Minibinder against an ImmA/IrrE family metallo-endopeptidase from Brevibacillus borstelensis

The surface that the binder covers is a patch of β-strands on the target, together with the loops that border them. Its middle is greasy, lined with aliphatic and aromatic side chains, and its rim is polar, with charges of both signs. The target is an ImmA/IrrE family metallo-endopeptidase from Brevibacillus borstelensis, and the sequence shown may be one domain of it. The binder is a 92-residue minibinder that uses its second and third helices here. The poses and rankings below all come from a structure prediction model's reading of the interface; none was measured in a laboratory.

Target sequence: MDLSFYKTSEVEEWLYDLYKANGIYHACDLDIDHIASIFNAVIVESKNCRSQVIFDDEFCMILLGEHLDNKTRREHFFHELCHPLMHVGNQNHLPRGLVDLQEIQAAQFQLYSSIPVYMIEELVEEVNSWSQFEHLLSEEFQLPLHLVKKRLEQIKNRVYDGFISGGWSHRTLSKPIFQYDWRFRYFYQ
Starting binder sequence: DLMELVEELMDQLERLRKKVEKVAKKGSPSGKEELEEAMKTVKEIANKAVEIYEEVRKSGDDDDEEVDREIKELFRAAARLYKRVKALLARL

The predicted pose of the binder on its target:
């Protein structure tokens, strides 16, 4: 997979600038207590085992279920984080139809924030298969395999779109030479 | 009745805040245990506040608007104290 074709969205540009400004460069730097403090949020254990977020313009409290394993706890954190961020500055003036569109963007934000694309470039070269890559990311980021699979599917689609756009605009004068590579096999199926 | 519960939690939180500031003023390394206990107590208060908050939402009663406002103030105070205790612990 050639991540040079991945075009970061405006949300990602903003988020990754903020992460890097706060010393978040590698998967091991994704400490959810640290990330919460960047966004002026606190993490509290929920005794009723239900993860949720309670917030307004002046506070944000992320409740995570008391008995979650670490991978599930981290998944829940990134799930709950998007709600206060999506509501800053616009929450009281949105039509209901636009709220539904924001929920779709919130699902994308969970993937962007939990597995930043700039953290995986070096990891692609460490593996020999897609399955090995999925498991490597699950362990490096301490996230459930199903969330990693969702993020990698999102990344593959973005790389494919960038490749098609770049390949067509830059290669109208010559035939490209492609090697069969496990990292590109998904794009042709 | 729900307002009385919120007011009791706010009083508990204020008493805890005063204890935390006393520990911070002394600056003693021995205050770590007291700060860790304070962190636990803030979390307990927050969880009780969540229970009340969920009860208010289940009722759907417009007469509970004052309770909703006060419980939001409780959450704000709890979040501030949590951050304060966390910052004090990080310096130890």
């Amino acid at each position: 997979m050639d991540l040079s074709f991945y075009k970061t969205s405006e949300v990602e540009e903003w988020l990754y600038d903020l992460y890097k400004a706060n010393g978040i460069y590698h998967a091991c730097d994704l400490d959810i207590d640290h990330i919460a403090s960047i966004f002026n949020a606190v993490i509290v254990e929920s005794k009723n085992c239900r993860s949720q977020v309670i917030f307004d313009d002046e506070f944000c409290m992320i409740l995570l279920g008391e008995h979650l394993d670490n991978k599930t706890r981290r998944e829940h954190f990134f799930h709950e984080l998007c709600h206060p961020l999506m509501h800053v500055g616009n929450q009281n003036h949105l039509p209901r139809g636009l709220v539904d569109l924001q929920e779709i963007q919130a699902a994308q934000f969970q993937l962007y924030s939990s597995i930043p694309v700039y953290m995986i470039e070096e990891l692609v070269e460490e593996v020999n298969s897609w399955s090995q890559f999925e498991h490597l990311l699950s362990e490096e980021f301490q996230l459930p395999l199903h969330l990693v699979k969702k993020r990698l599917e999102q990344i593959k689609n973005r790389v494919y779109d960038g490749f098609i756009s770049g390949g067509w605009s830059h290669r109208t004068l010559s035939k490209p030479i492609f090697q069969y590579d496990w990292r590109f096999r998904y794009f042709y199926q | 009745d729900l307002m009385e519960l919120v007011e009791e939690l706010m009083d508990q939180l204020e008493r805890l805040r005063k204890k935390v500031e006393k520990v911070a003023k002394k600056g003693s390394p021995s205050g770590k245990e007291e700060l860790e206990e304070a962190m636990k107590t803030v979390k307990e208060i927050a969880n009780k506040a969540v229970e009340i908050y969920e009860e208010v939402r289940k009722s759907g009663d417009d007469d509970d608007e004052e309770v909703d406002r006060e419980i939001k103030e409780l959450f704000r105070a709890a979040a501030r104290l949590y951050k304060r205790v966390k910052a004090l612990l990080a310096r130890l």

On the target, Val42, Val44, Ile54, Phe59, Met61 and Leu63 supply most of the greasy surface. Glu45, Ser46, Lys47, Arg50, Asp56 and Glu58 are polar or charged, and Asn40 and Asp33 lie toward one end. The starting binder is the first template. A design that ranks higher replaces it, and every design is compared with the template of the moment.

The first design carries four mutations, E44S and N47Q on helix 2 with Y82R and K83N on helix 3. It ranks far lower, and the template stays. In the template, binder Asn47 hydrogen-bonds to the backbone of target Glu45 and Lys47, Tyr82 covers Val42, and Lys83 reaches Asn40. In the new model the binder sits differently, Gln47 and Asn83 have no steady partner, and Arg82 only grazes Val42 and Met61. Swapping an aromatic ring for a charge beside Val42 probably suits that greasy spot poorly, but the four changes cannot be separated.

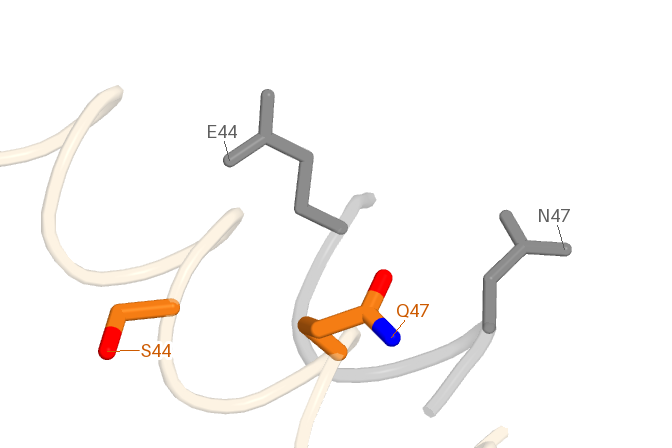
Close-up of N47Q and E44S, old side chains gray and new ones orange, with the old binder laid onto the new pose; target residues are blue in these views, but none is close enough to be drawn. These views use one predicted model apiece and draw its polar contacts as dashes; the discussion ignores those that don't recur across predictions.

Y82T, on helix 3, is predicted to be damaging, so the template is kept. Tyr82 rests on target Val42 and hydrogen-bonds to the backbone of Ile43. Thr82 still touches Val42 but loses that hydrogen bond, and a new salt bridge from binder Lys86 to target Asp33 does not make up the difference. The likely reason is that threonine is too small to replace the tyrosine's broad contact.

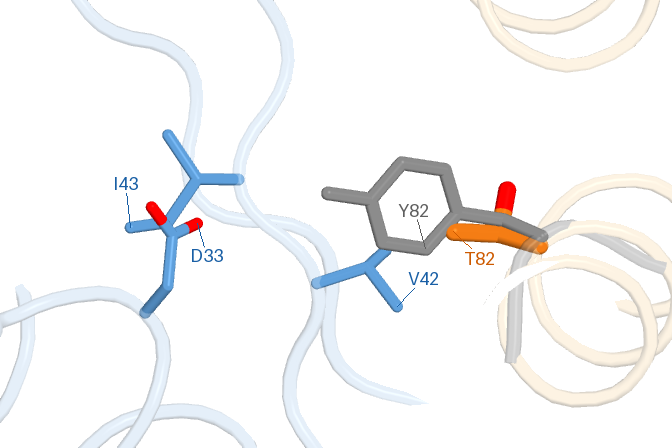
Close-up of Y82T, with target Asp33, Val42 and Ile43 drawn.

The next mutation is F75T, also on helix 3. The model places it far below the template, which is unchanged. Phe75 fills the middle of the interface, against target Ile54, Phe59 and Met61. Thr75 keeps contact with Phe59 and Met61 but not Ile54, and hydrogen bonds made by binder Asn47, Tyr82 and Lys83 to the target's backbone vanish too. A small, partly polar side chain probably leaves this greasy centre underfilled.

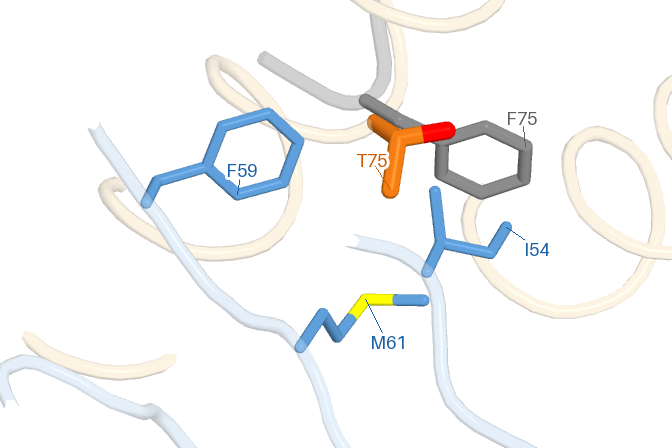
Close-up of F75T, with target Ile54, Phe59 and Met61 drawn.

K43G, on helix 2, ranks higher and becomes the new template. Lys43 lies against target Val44 and forms a salt bridge with Glu45, whereas Gly43 has no side chain and merely brushes Val44. On paper this is a loss, so the listed contacts do not explain the gain.

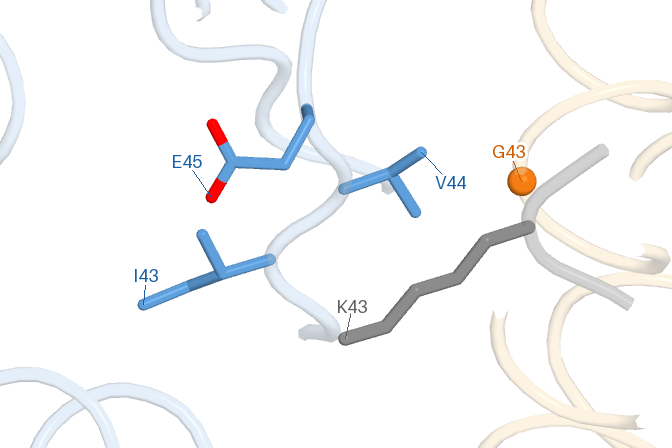
Close-up of K43G, with target Ile43, Val44 and Glu45 drawn.

With Gly43 in place, A79T on helix 3 is computed to be favorable, and it too is carried forward. Ala79 makes only slight contact with target Val42, Phe59 and Met61. Thr79 settles more firmly against Val42 and Phe59, and its extra methyl group plausibly adds greasy contact without demanding much room.

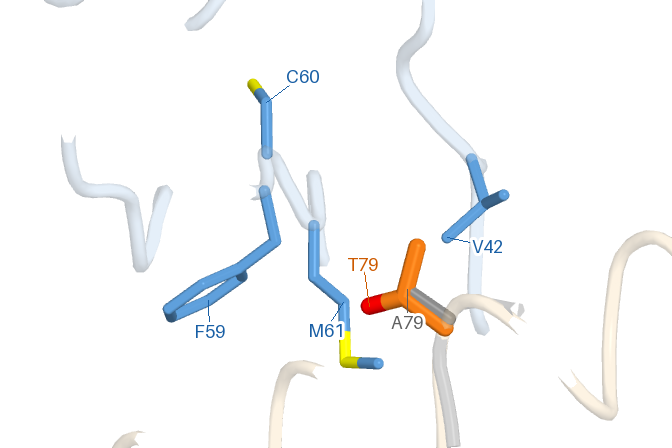
Close-up of A79T, with target Val42, Phe59, Cys60 and Met61 drawn.

Another design combines N47T and Y53L on helix 2 with K72H and A78G on helix 3. It is expected to hurt binding badly, and the template remains the one with Gly43 and Thr79. The binder moves on the target: Thr47, Leu53 and Gly78 find no steady contact, and His72 just skims Ile54, Phe55 and Phe59. Contacts from binder Ala46 to Met61 and from Val50 to Leu63 also go. Threonine may be too short to replace Asn47's hydrogen bonds, though any of the four mutations could be to blame.

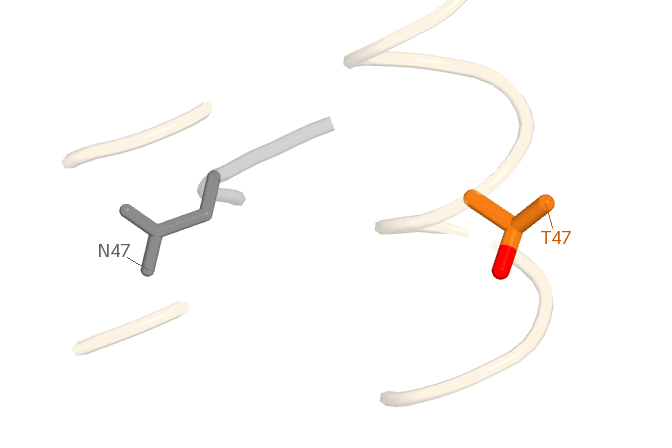
Close-up of N47T, with the old binder laid onto the new pose; no target residue is close enough to be drawn.

A46R, Y53F, F75E and A78R come together in the following design, which is much less likely to bind, by the model. The template does not change. There, Ala46 and Phe75 meet target Met61, Tyr53 meets Ile54, and Ala78 sits close to Met61. For the variant the model settles on no arrangement it trusts, so no new contacts can be read. Three added charges, one of them in place of Phe75, would be expected to fit this greasy strip poorly, but the share of each is unknown.

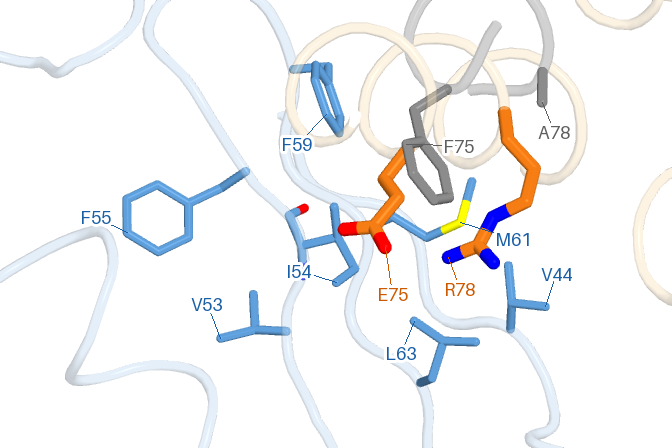
Close-up of F75E and A78R, with the variant laid onto the earlier design's pose and target Val44, Val53, Ile54, Phe55, Phe59, Met61 and Leu63 drawn.

A78L is a single mutation on helix 3, and it ranks far lower than the template, which stands. Ala78 hardly reaches target Met61, while Leu78 presses against it. The whole binder shifts, however: Ala46 loses Met61 and Asn47 loses its backbone hydrogen bonds, while Leu5 and Glu8 of helix 1 gain contacts with Ile54, Ser46 and Leu63. The larger side chain probably does not fit in the original arrangement.

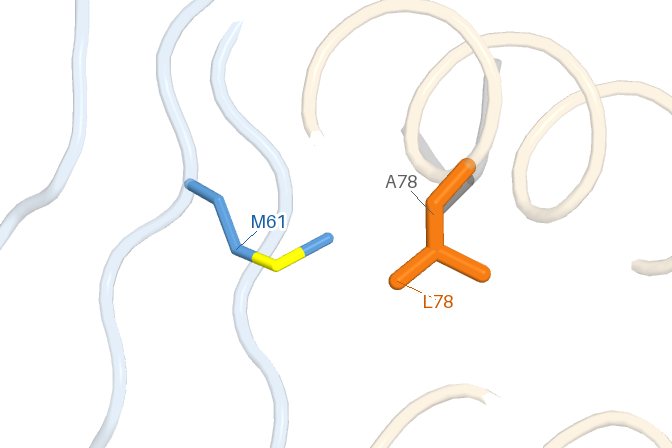
Close-up of A78L, with target Met61 drawn.

T41D, on helix 2, is predicted to be tolerated, ranking about level with the template, which is retained. Neither Thr41 nor Asp41 has a steady contact with the target, which fits the lack of any clear effect.

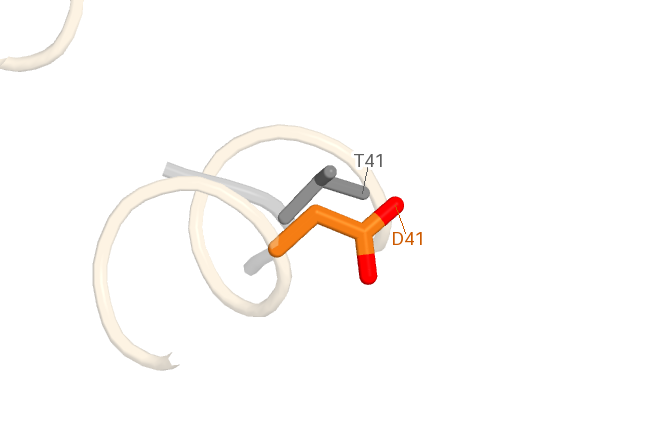
Close-up of T41D; no target residue is close enough to be drawn.

G43Q returns to position 43 and makes no real difference to the ranking, so Gly43 stays in the template. Gln43 lies on target Val44 and hydrogen-bonds to the backbone of Glu45, contacts that glycine cannot make with a side chain. The added contacts appear to bring no net benefit, and the model does not show why.

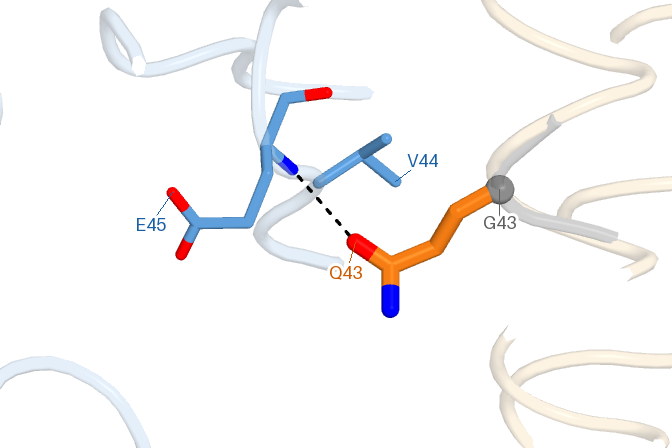
Close-up of G43Q, with target Val44 and Glu45 drawn.

A78M puts a different long side chain at position 78, and by the model it is strongly unfavorable. The template holds. Met78 gains contact with target Met61, yet the binder shifts as it does with Leu78, with the same losses at Ala46 and Asn47 and the same new contacts from helix 1. Size is again the probable problem, since methionine is as greasy as the site.

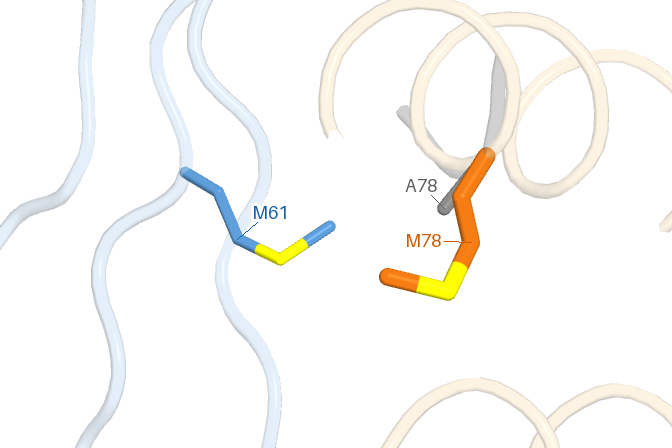
Close-up of A78M, with target Met61 drawn.

R76L, on helix 3, leaves the ranking about where it was, and Arg76 is kept. Arg76 forms a salt bridge with target Glu58 and lies along Glu58 and Phe59. Leu76 gives up the charge pairing but still covers both residues, and its greasy contact with Phe59 may offset the loss.

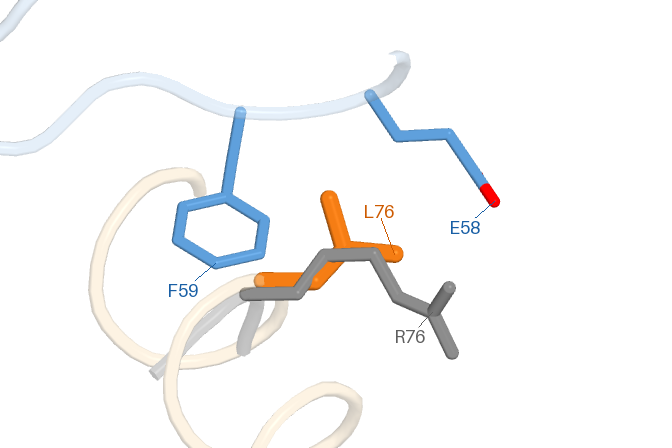
Close-up of R76L, with target Glu58 and Phe59 drawn.

V23L on helix 1, N47D and Y53L on helix 2, and K72M on helix 3 are made together. The design ranks higher, and all four mutations enter the template. Asp47 hydrogen-bonds to target Ser46 and to the backbone of Lys47, Leu53 keeps Tyr53's contact with Ile54, and Met72 touches Ile54 as well as Phe59. Position 23 has no steady contact before or after. Ala46 lets go of Met61, and Val50 trades Leu63 for Gln52. Replacing a lysine with methionine plausibly suits the greasy Ile54 and Phe59, but the gain belongs to the group.

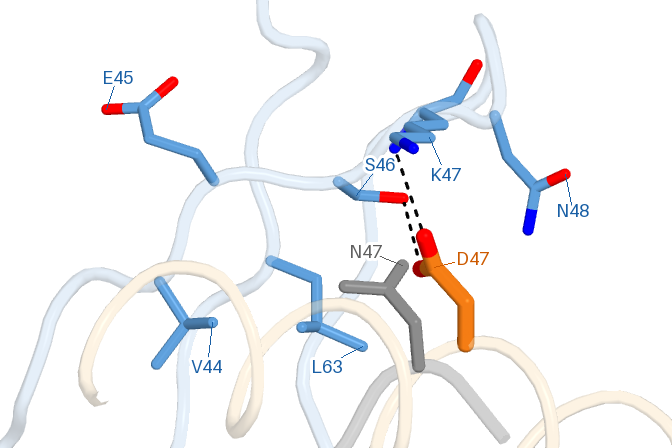
Close-up of N47D, with target Val44, Glu45, Ser46, Lys47, Asn48 and Leu63 drawn.

E44W, on helix 2, is computed to be neutral, and Glu44 stays. Glu44 forms a salt bridge with target Lys47, while Trp44 has no steady contact. The salt bridge therefore seems to contribute little to the ranking.

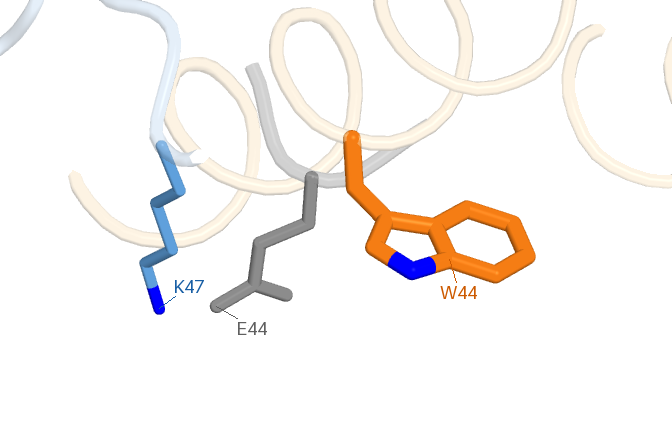
Close-up of E44W, with target Lys47 drawn.

Now G43R and D47H on helix 2 join R76H and T79R on helix 3. The combination is predicted to be severely damaging, and the template is unchanged. In the template, Asp47 holds Ser46 and Lys47, Arg76 pairs with Asp56 and Glu58, and Thr79 rests on Val42 and Phe59. The model reaches no interface it trusts for the variant. A bulky charge in place of Thr79 is a plausible source of trouble, though nothing isolates it.

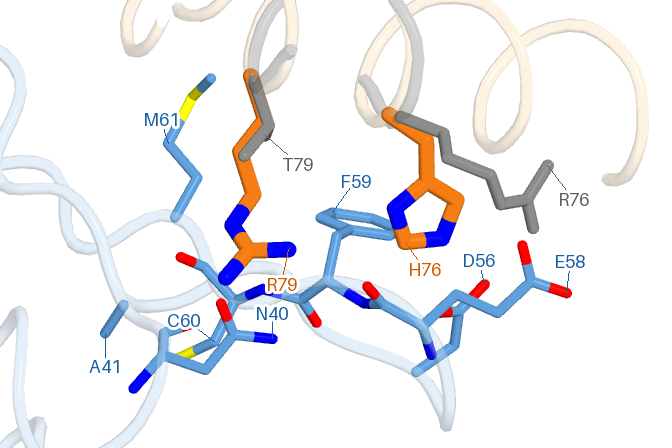
Close-up of T79R and R76H, with the variant laid onto the earlier design's pose and target Asn40, Ala41, Asp56, Glu58, Phe59, Cys60 and Met61 drawn.

D68Y, on helix 3, ranks level with the template, and Asp68 is retained. Neither side chain makes a steady contact with the target, so little change is unsurprising.

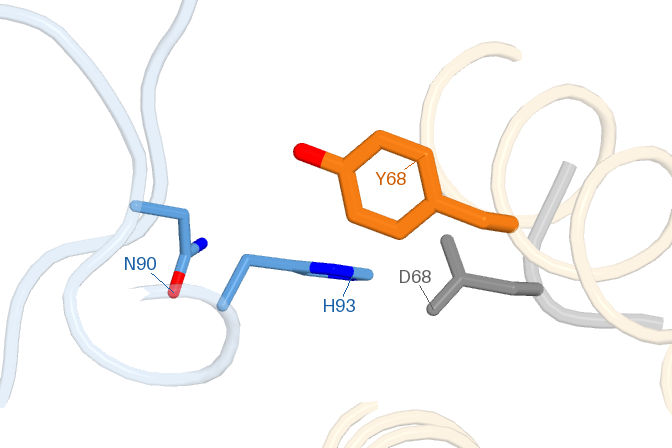
Close-up of D68Y, with target Asn90 and His93 drawn.

The best design overall is therefore the template formed by V23L, N47D, Y53L and K72M on top of K43G and A79T. It ranks far higher than the starting binder, and its modelled interface is a confident one.

Final binder sequence: DLMELVEELMDQLERLRKKVEKLAKKGSPSGKEELEEAMKTVGEIADKAVEILEEVRKSGDDDDEEVDREIMELFRAATRLYKRVKALLARL

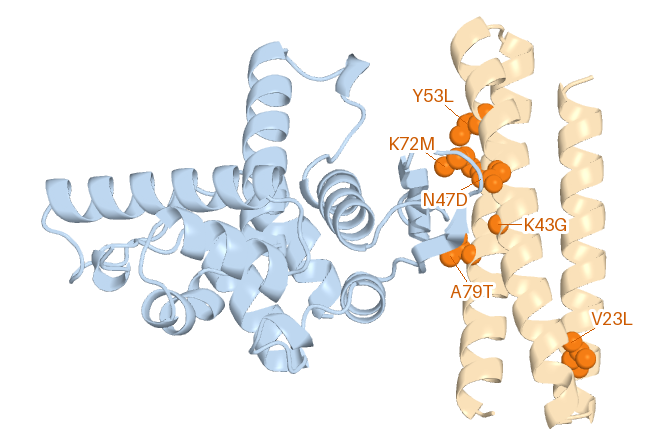
The whole final complex, target pale blue and binder pale orange, with side chains that differ from the start shown as orange spheres.

What this target wants, as far as the predictions favor anything, is a greasy centre on helix 3 with polar contacts around it. Position 75 should stay a large aromatic: Phe75 spans Ile54, Phe59 and Met61, and threonine alone is strongly damaging. Position 82 favors tyrosine over threonine, for its cover of Val42 and its hydrogen bond to the backbone of Ile43. Position 78 needs to stay small, because leucine and methionine each shift the binder. Position 79 has room for threonine, and arginine there appears only in a failed group.

Other preferences are less certain. Asp47, Leu53 and Met72 belong to a favorable group, but none is tested alone, and Leu53 also occurs in a poor one. Asparagine serves at position 47 in the earlier templates, while glutamine, threonine and histidine appear only in combinations that rank far lower. At position 43, glycine is preferred to lysine and glutamine does equally well, so a visible contact is no guarantee of a gain. The salt bridges of Glu44 and Arg76 look replaceable, at least by tryptophan and leucine respectively. The main things to avoid are bulk at position 78, loss of the aromatic at position 75 and, more tentatively, new charges facing the greasy strands.